# Side-chain replacements in a minibinder for nuclear transport factor 2

The target is nuclear transport factor 2 from Pelagomonadales.

Target sequence: MSADEVAKAFIPHYYNLFDTNREGLVSLFRETSSLTFEGDGPKTGVAQIMEKLRGLPPARDGATRKLTIECQPSVSQNAILVFCTGQIMARRAASALGFYSEVFQLVASAPGQYYLNNVMFRFNYA

Starting minibinder: MTEKELKKLFAKGLKKYGLGENAEEFDEDSDDLSPYKIDKSHEEFDKAVRNVAKEYAEENPDDEDLYDIRWEIYFFGQYIYRKYSKLAQ

Here is the predicted structure of the unmutated complex.
């Protein structure tokens, strides 16, 4: 699969876990992984990363996101840089509740198997 | 929720949950966002924002908009932190 195909499959899977089974995200990180949320970080390793993610607003079944996903090969053939923008859509109105940008580095652990080595997230305000 | 409603909620929450020392100076009817003096880490502030959202839900248990409102409170809280925290500046 191309980097674009990998990113466009992986990122929706990530958000689906985040929104419907957040503890499942543990399998996507490694002890070498880092995550920074709004400049709070980097959180390093699975325990610190999951502690931060659990503190974010509760996932709700049926959460809807509108995403843009752009990617490039990173410094190696087994790594992908992904730039994602997102909108969290209101359930009761045709409007966005909030906007954000998120950067991921995906690293292949085996053919077709990726983990998140780096994540950076920031809200975008109007 | 409107921006004015969010400001009122956070003026109450900043005072109650220790979000900032200048909460009583926040004028909920003005577009002049009086300086907050937020002297909390992001982690401490984030916990307090979650308490503001929790209290709203407890006071309004039948509100059909609670999912949307919890996200609105959270986004506004992070905006406040970015704009008025000494640690983020």
């Amino acid at each position: 699969m191309s980097a674009d195909e990998v990113a466009k499959a992986f990122i929706p899977h990530y958000y689906n876990l985040f929104d419907t089974n957040r503890e499942g995200l543990v399998s996507l990180f490694r002890e070498t992984s880092s995550l920074t949320f709004e400049g709070d970080g980097p959180k390093t390793g699975v325990a610190q990363i999951m502690e931060k993610l659990r503190g974010l607003p509760p996932a709700r079944d049926g959460a809807t996101r509108k995403l843009t996903i752009e990617c490039q090969p990173s410094v190696s053939q087994n790594a992908i840089l992904v730039f994602c923008t997102g909108q969290i859509m209101a359930r009761r109105a045709a409007s966005a509740l909030g906007f954000y940008s998120e950067v991921f580095q995906l690293v292949a652990s085996a053919p077709g198997q990726y983990y998140l080595n780096n994540v950076m997230f920031r809200f975008n305000y109007a | 929720m409107t921006e004015k409603e969010l400001k009122k909620l956070f003026a109450k929450g900043l005072k109650k949950y220790g979000l900032g020392e200048n909460a009583e100076e926040f004028d909920e009817d003005s577009d002049d966002l009086s300086p907050y003096k937020i002297d909390k880490s992001h982690e401490e502030f984030d916990k307090a924002v979650r308490n503001v959202a929790k209290e709203y839900a407890e006071e309004n248990p039948d509100d059909e908009d609670l999912y949307d409102i919890r996200w609105e409170i959270y986004f506004f809280g992070q905006y406040i932190y970015r704009k008025y925290s000494k640690l983020a500046q």

All structures and effects described here are computed predictions rather than measurements, and real binding may differ.

1. H42F leaves predicted binding about the same, and the starting design remains the baseline. In the binder's second helix, H42 lies against the target's F37, E38 and D40, whereas phenylalanine touches only D40. The larger, nonpolar ring appears to offer no advantage beside these acidic residues.

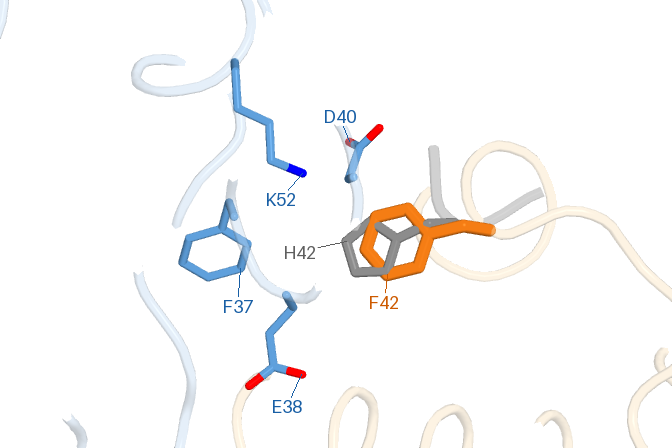
H42F beside the target's F37, E38, D40 and K52, with the old side chain in gray, the new one in orange and target residues in blue. In every panel, a dashed line is a polar contact in that particular model; some don't hold up in repeat predictions, and the text doesn't count them.

2. With D68R, Y79F and R82P in the third helix, predicted binding is much weaker, and the mutant is dropped. In the baseline, D68 hydrogen-bonds to the backbone of the target's R91 and R92, Y79 rests on the target's Y125, and R82 forms a salt bridge with the target's E38. The mutant cannot be placed reliably on the target. A positive charge beside arginines and a proline within a helix are both plausible causes, but their effects cannot be separated.

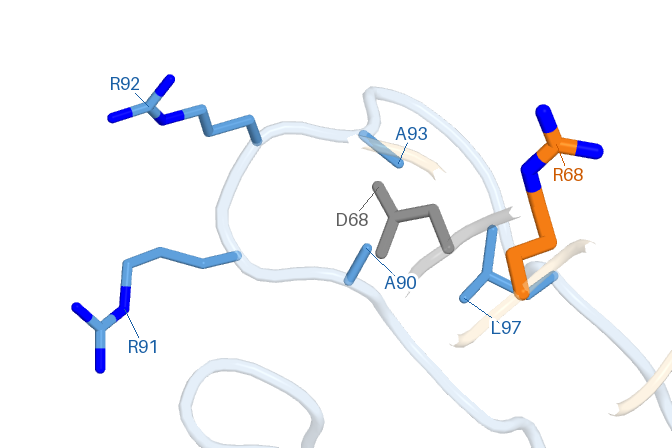
D68R near the target's A90, R91, R92 and L97.

3. D65G and R70Y together make no appreciable difference to predicted binding, so neither is kept. Glycine, in the loop before the third helix, gives up the salt bridge from D65 to the target's R92. Tyrosine at 70 reaches the target's P57 as well as P58, which arginine already touches. Either both changes are minor, or the added packing offsets the lost charge pair.

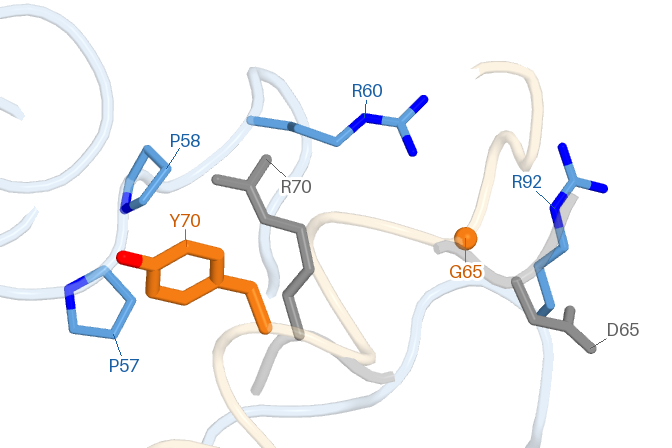
R70Y and D65G with the target's P57, P58, R60 and R92.

4. The mutant carrying R50M and D65L also matches the baseline in predicted binding and is set aside. In the second helix, R50 hydrogen-bonds to the backbone of the target's G55, while methionine leans on the target's P57 instead. Leucine at 65 stays against the target's R92 but cannot pair with its charge. Two mutants now suggest that this salt bridge is dispensable.

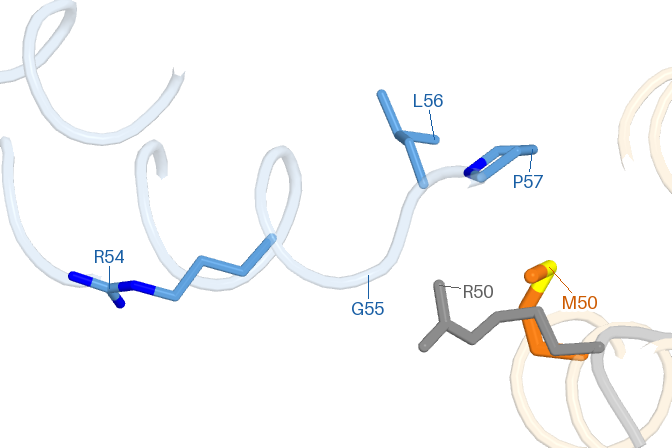
R50M beside the target's R54, G55, L56 and P57.

5. E64W with E72V leaves predicted binding essentially unchanged, and the baseline stands. Neither glutamate nor tryptophan at loop position 64 holds a steady contact with the target. In the third helix, E72 packs against the target's L97, which the shorter valine only grazes. The binder's W71 also loses L97, so close packing from these two positions onto that leucine seems to matter little.

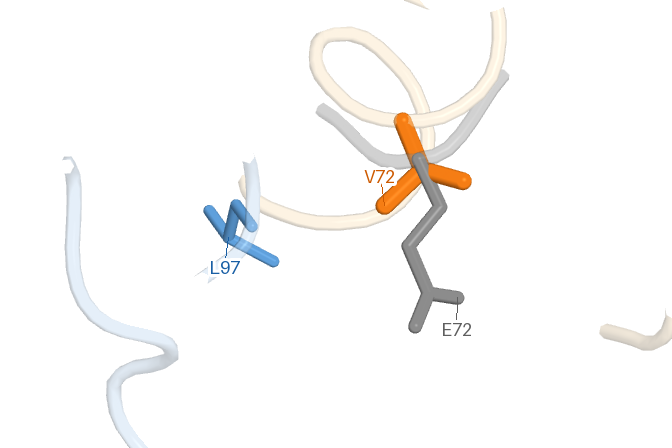
E72V next to the target's L97.

6. Y67Q gives stronger predicted binding and becomes the baseline. Tyrosine at this third-helix position lies against the target's R60 and R91. Glutamine keeps the R60 contact and adds a hydrogen bond to the backbone of the target's D61. The binder's W71 now also touches R60, and its D68 forms a salt bridge with it, although that bridge appears in neutral mutants too. A flexible amide probably suits this polar target loop better than a bulky ring.

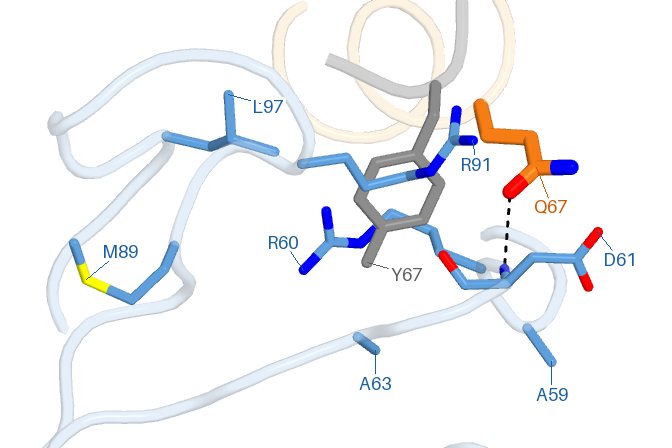
Y67Q among the target's A59, R60, D61 and R91.

7. For D68F with Y79H, predicted binding is much weaker, and both replacements are discarded. Phenylalanine removes the carboxylate that pairs with the target's R60 and bonds to the backbone of its R91. Histidine replaces the tyrosine that packs against the target's Y125. No dependable pose emerges. As in mutant 2, positions 68 and 79 change together, so the loss could stem from either.

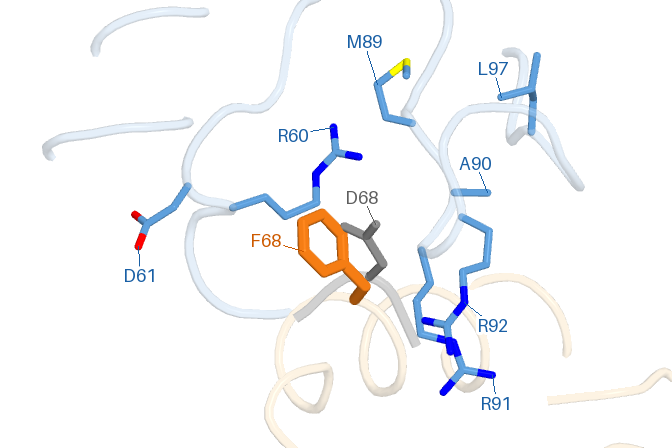
D68F near the target's R60, A90, R91, R92 and L97.

8. Predicted binding is stronger with E64R and F75I, and both are carried forward. In the third helix, isoleucine keeps phenylalanine's contacts with the target's F123 and Y125 but trades G98 for L97, remaining on a largely hydrophobic surface. In the baseline, E64 forms a salt bridge with the target's R92; arginine packs against R92 despite their like charges, which simple electrostatics would not favor. Nearby, the binder's Q67 gains hydrogen bonds to the target's D61 and R91. This mutant alone cannot assign the gain to either replacement.

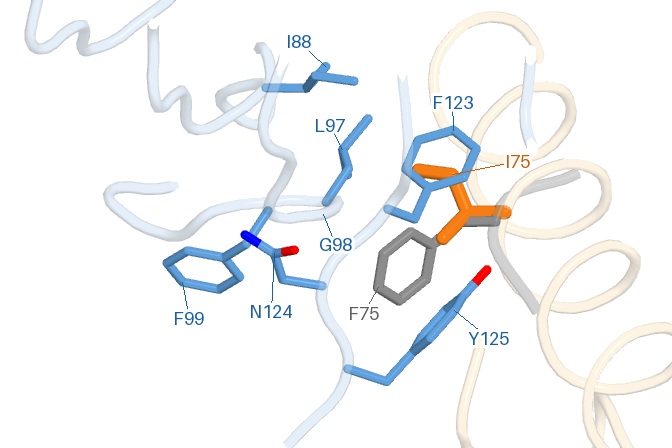
F75I with the target's L97, G98, F123 and Y125.

9. Combining K37R, V52I and R64E makes predicted binding much weaker, so the baseline is retained. Binder positions 37, in a loop, and 52, in the second helix, have no steady target contact before or after. The restored glutamate at 64 does not recover its salt bridge to the target's R92, and the binder's Q67 loses its newly gained hydrogen bonds. Position 64 is the likeliest cause, though indirect effects of the other replacements are possible.

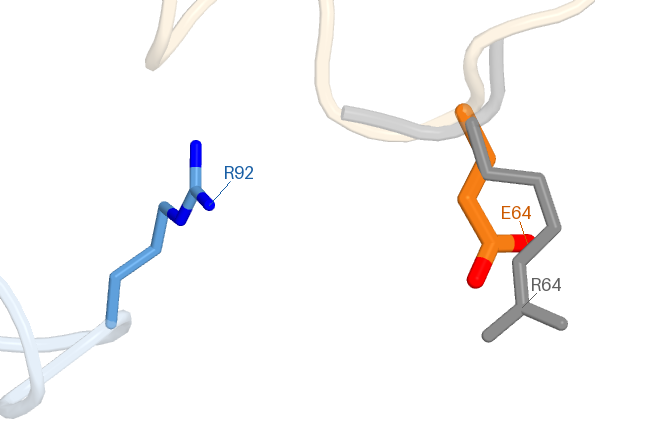
R64E and the target's R92.

10. W71F, I75L and Q78M yield much weaker predicted binding and are not kept. All three lie along the binding face of the third helix. W71 touches the target's F18, P57, R60 and I88 and hydrogen-bonds to the backbone of P58, while I75 and Q78 both meet the target's F123. The mutant has no reliable placement. Phenylalanine is smaller than tryptophan and lacks its ring NH, which offers one explanation, but the other replacements may contribute.

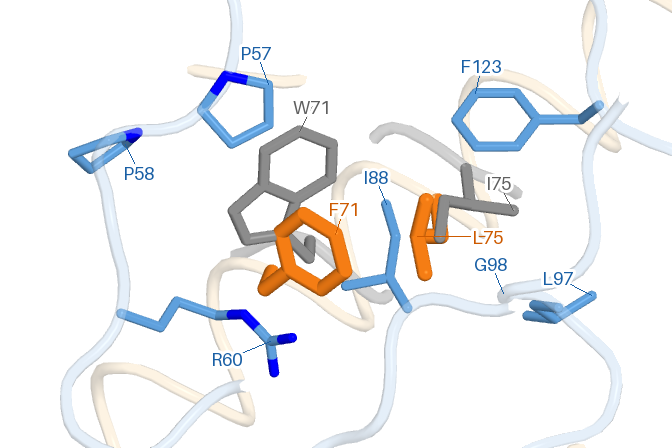
W71F and I75L with the target's P57, P58, I88, L97 and F123.

11. R64E on its own makes predicted binding much weaker, and arginine stays. Position 64 again loses the target's R92, and the binder's Q67 again loses hydrogen bonds to the target's D61 and R91. This replacement is therefore enough to account for mutant 9, and it suggests that F75I alone does not explain the gain in mutant 8. With Q67 and I75 present, arginine may help arrange the neighboring loops, although the contacts do not show how.

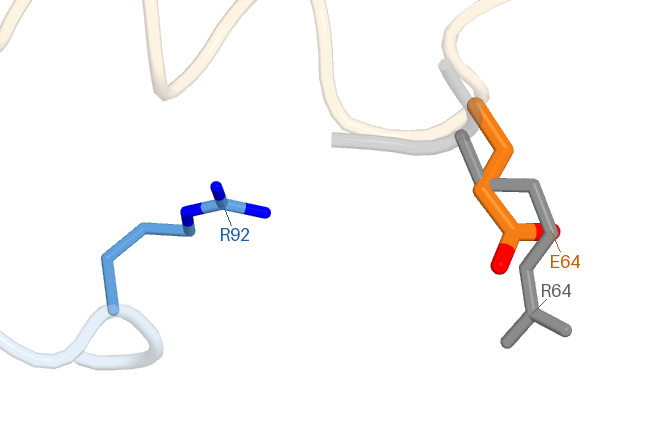
R64E, as a single replacement, near the target's R92.

12. When R64E is paired with I69T, predicted binding is weaker than the baseline, and the pair is rejected. Glutamate again makes no steady contact, and the binder's Q67 loses a hydrogen bond to the target's D61. In the third helix, I69 has no steady partner, but threonine hydrogen-bonds to the target's R92. The loss is smaller than with R64E alone, so the new hydroxyl may partly compensate.

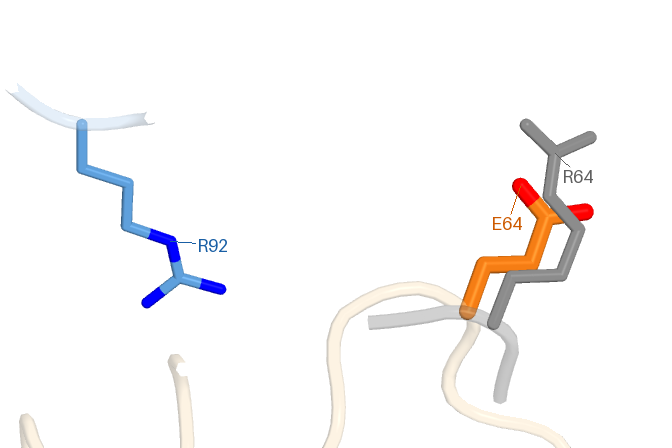
R64E, from the mutant that also carries I69T, with the target's R92.

13. K12R has no evident effect on predicted binding and is not adopted. The position lies in the binder's first helix, where neither side chain makes a steady target contact. A neutral result is unsurprising for an exchange that conserves charge away from the interface.

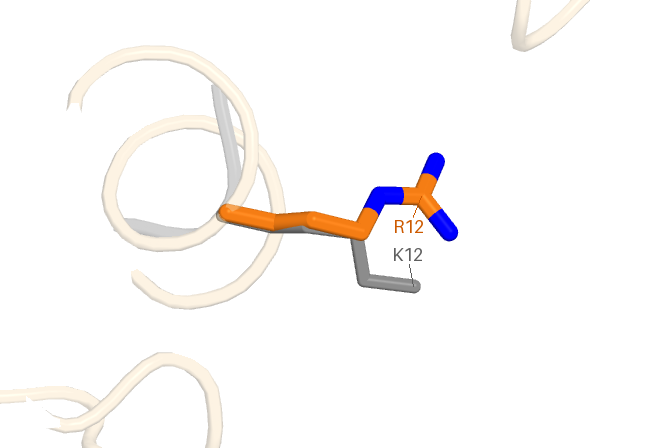
K12R, with no target residue near enough to be drawn.

14. With R50Q, Q67A and D68W, predicted binding is weaker, and the baseline holds. Glutamine at 50 hydrogen-bonds to the backbone of the target's G55, which arginine merely touches in the baseline. Alanine at 67 loses the hydrogen bonds to the target's D61 and R91. Tryptophan at 68 spreads over the target's R60, A63, M89, A90, R91 and L97 and bonds to the D61 backbone, but forfeits the R60 salt bridge. A large residue can evidently fit here, yet its packing does not seem to repay the lost polar interactions.

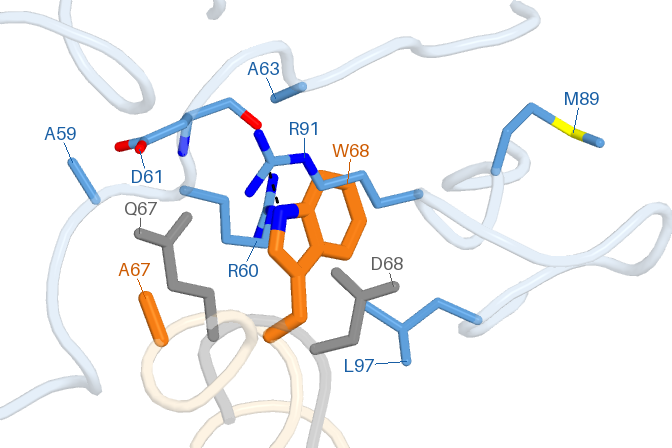
D68W and Q67A among the target's R60, D61, M89, R91 and L97.

15. Predicted binding is much weaker for W71Y, I75V and R82F, none of which is kept. The binder shifts on the target. Tyrosine at 71 touches the target's R60 and A63, abandoning tryptophan's contacts with F18, P57, P58 and I88. Valine at 75 leaves the target's F123 and Y125 for P57 and I88, and phenylalanine at 82 cannot keep the salt bridge to the target's E38. The three original side chains probably help hold the helix in register, though their separate roles are unresolved.

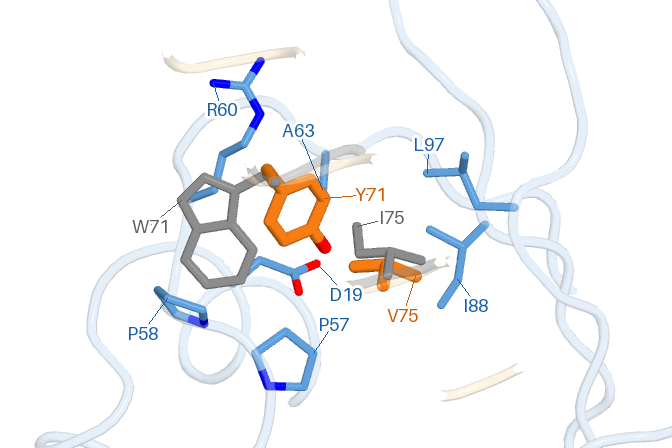
W71Y and I75V with the target's P57, P58, R60, I88 and L97, the old binder overlaid on the new pose.

16. A53I, E72Q and Y74F produce stronger predicted binding, and this mutant becomes the baseline. Position 53, in the second helix, has no steady target contact with either residue. In the third helix, glutamine at 72 keeps the contact with the target's L97, and phenylalanine at 74 sits against the target's F37, L56, P57 and F123, just as tyrosine does. These unchanged contacts do not explain the gain. Removing a charge and a hydroxyl beside nonpolar residues may lower the cost of shedding water, but no replacement is tested alone.

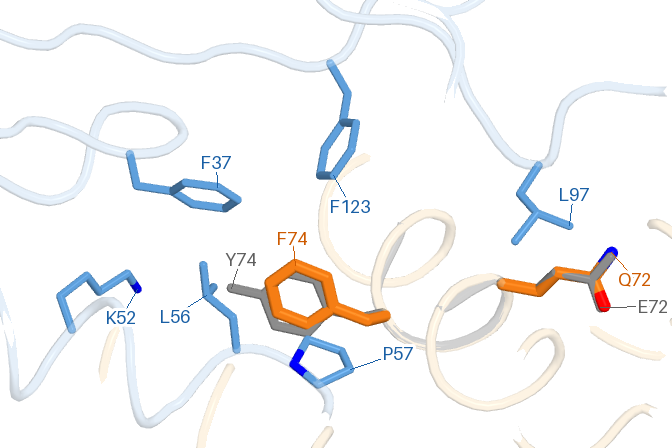
Y74F and E72Q with the target's F37, L56, P57, L97 and F123.

Mutant 16 is the best design overall, with a confidently modelled interface and much stronger predicted binding than the start. It carries A53I, E64R, Y67Q, E72Q, Y74F and F75I.

Final sequence: MTEKELKKLFAKGLKKYGLGENAEEFDEDSDDLSPYKIDKSHEEFDKAVRNVIKEYAEENPDDRDLQDIRWQIFIFGQYIYRKYSKLAQ

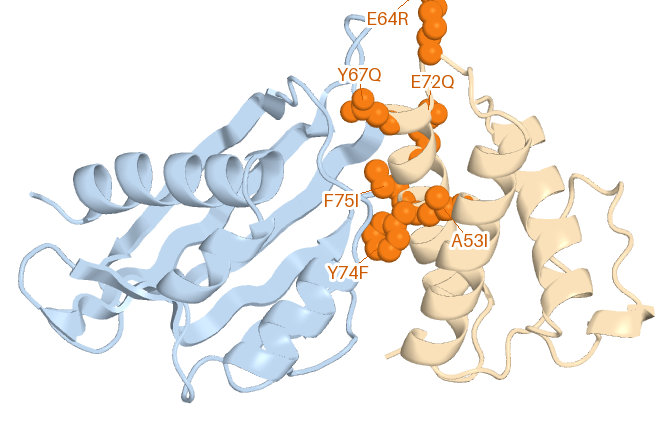
The final complex, with the target in pale blue, the binder in pale orange and side chains that differ from the start as orange spheres.

The predictions favor a binder whose third helix presents a hydrophobic center with polar residues at either end. At the center, tryptophan at 71 meets the target's F18, P57 and P58, while phenylalanine at 74 and isoleucine at 75 cover its F37, L56, L97 and F123, with a neutral glutamine at 72 alongside. At one end, the target's R60, D61, R91 and R92 are best served by an amide at 67, a carboxylate at 68 and, despite its charge, arginine at 64. At the other, tyrosine at 79 and arginine at 82 engage the target's Y125 and E38. Binder positions 12, 42, 50, 65 and 70 appear more tolerant.

The clearest thing to avoid is a return to glutamate at 64 once Q67 and I75 are in place. The predictions also disfavor smaller rings at 71, bulky or positive residues at 68, and replacing Y79 or R82, although these warnings all come from mutants with several replacements.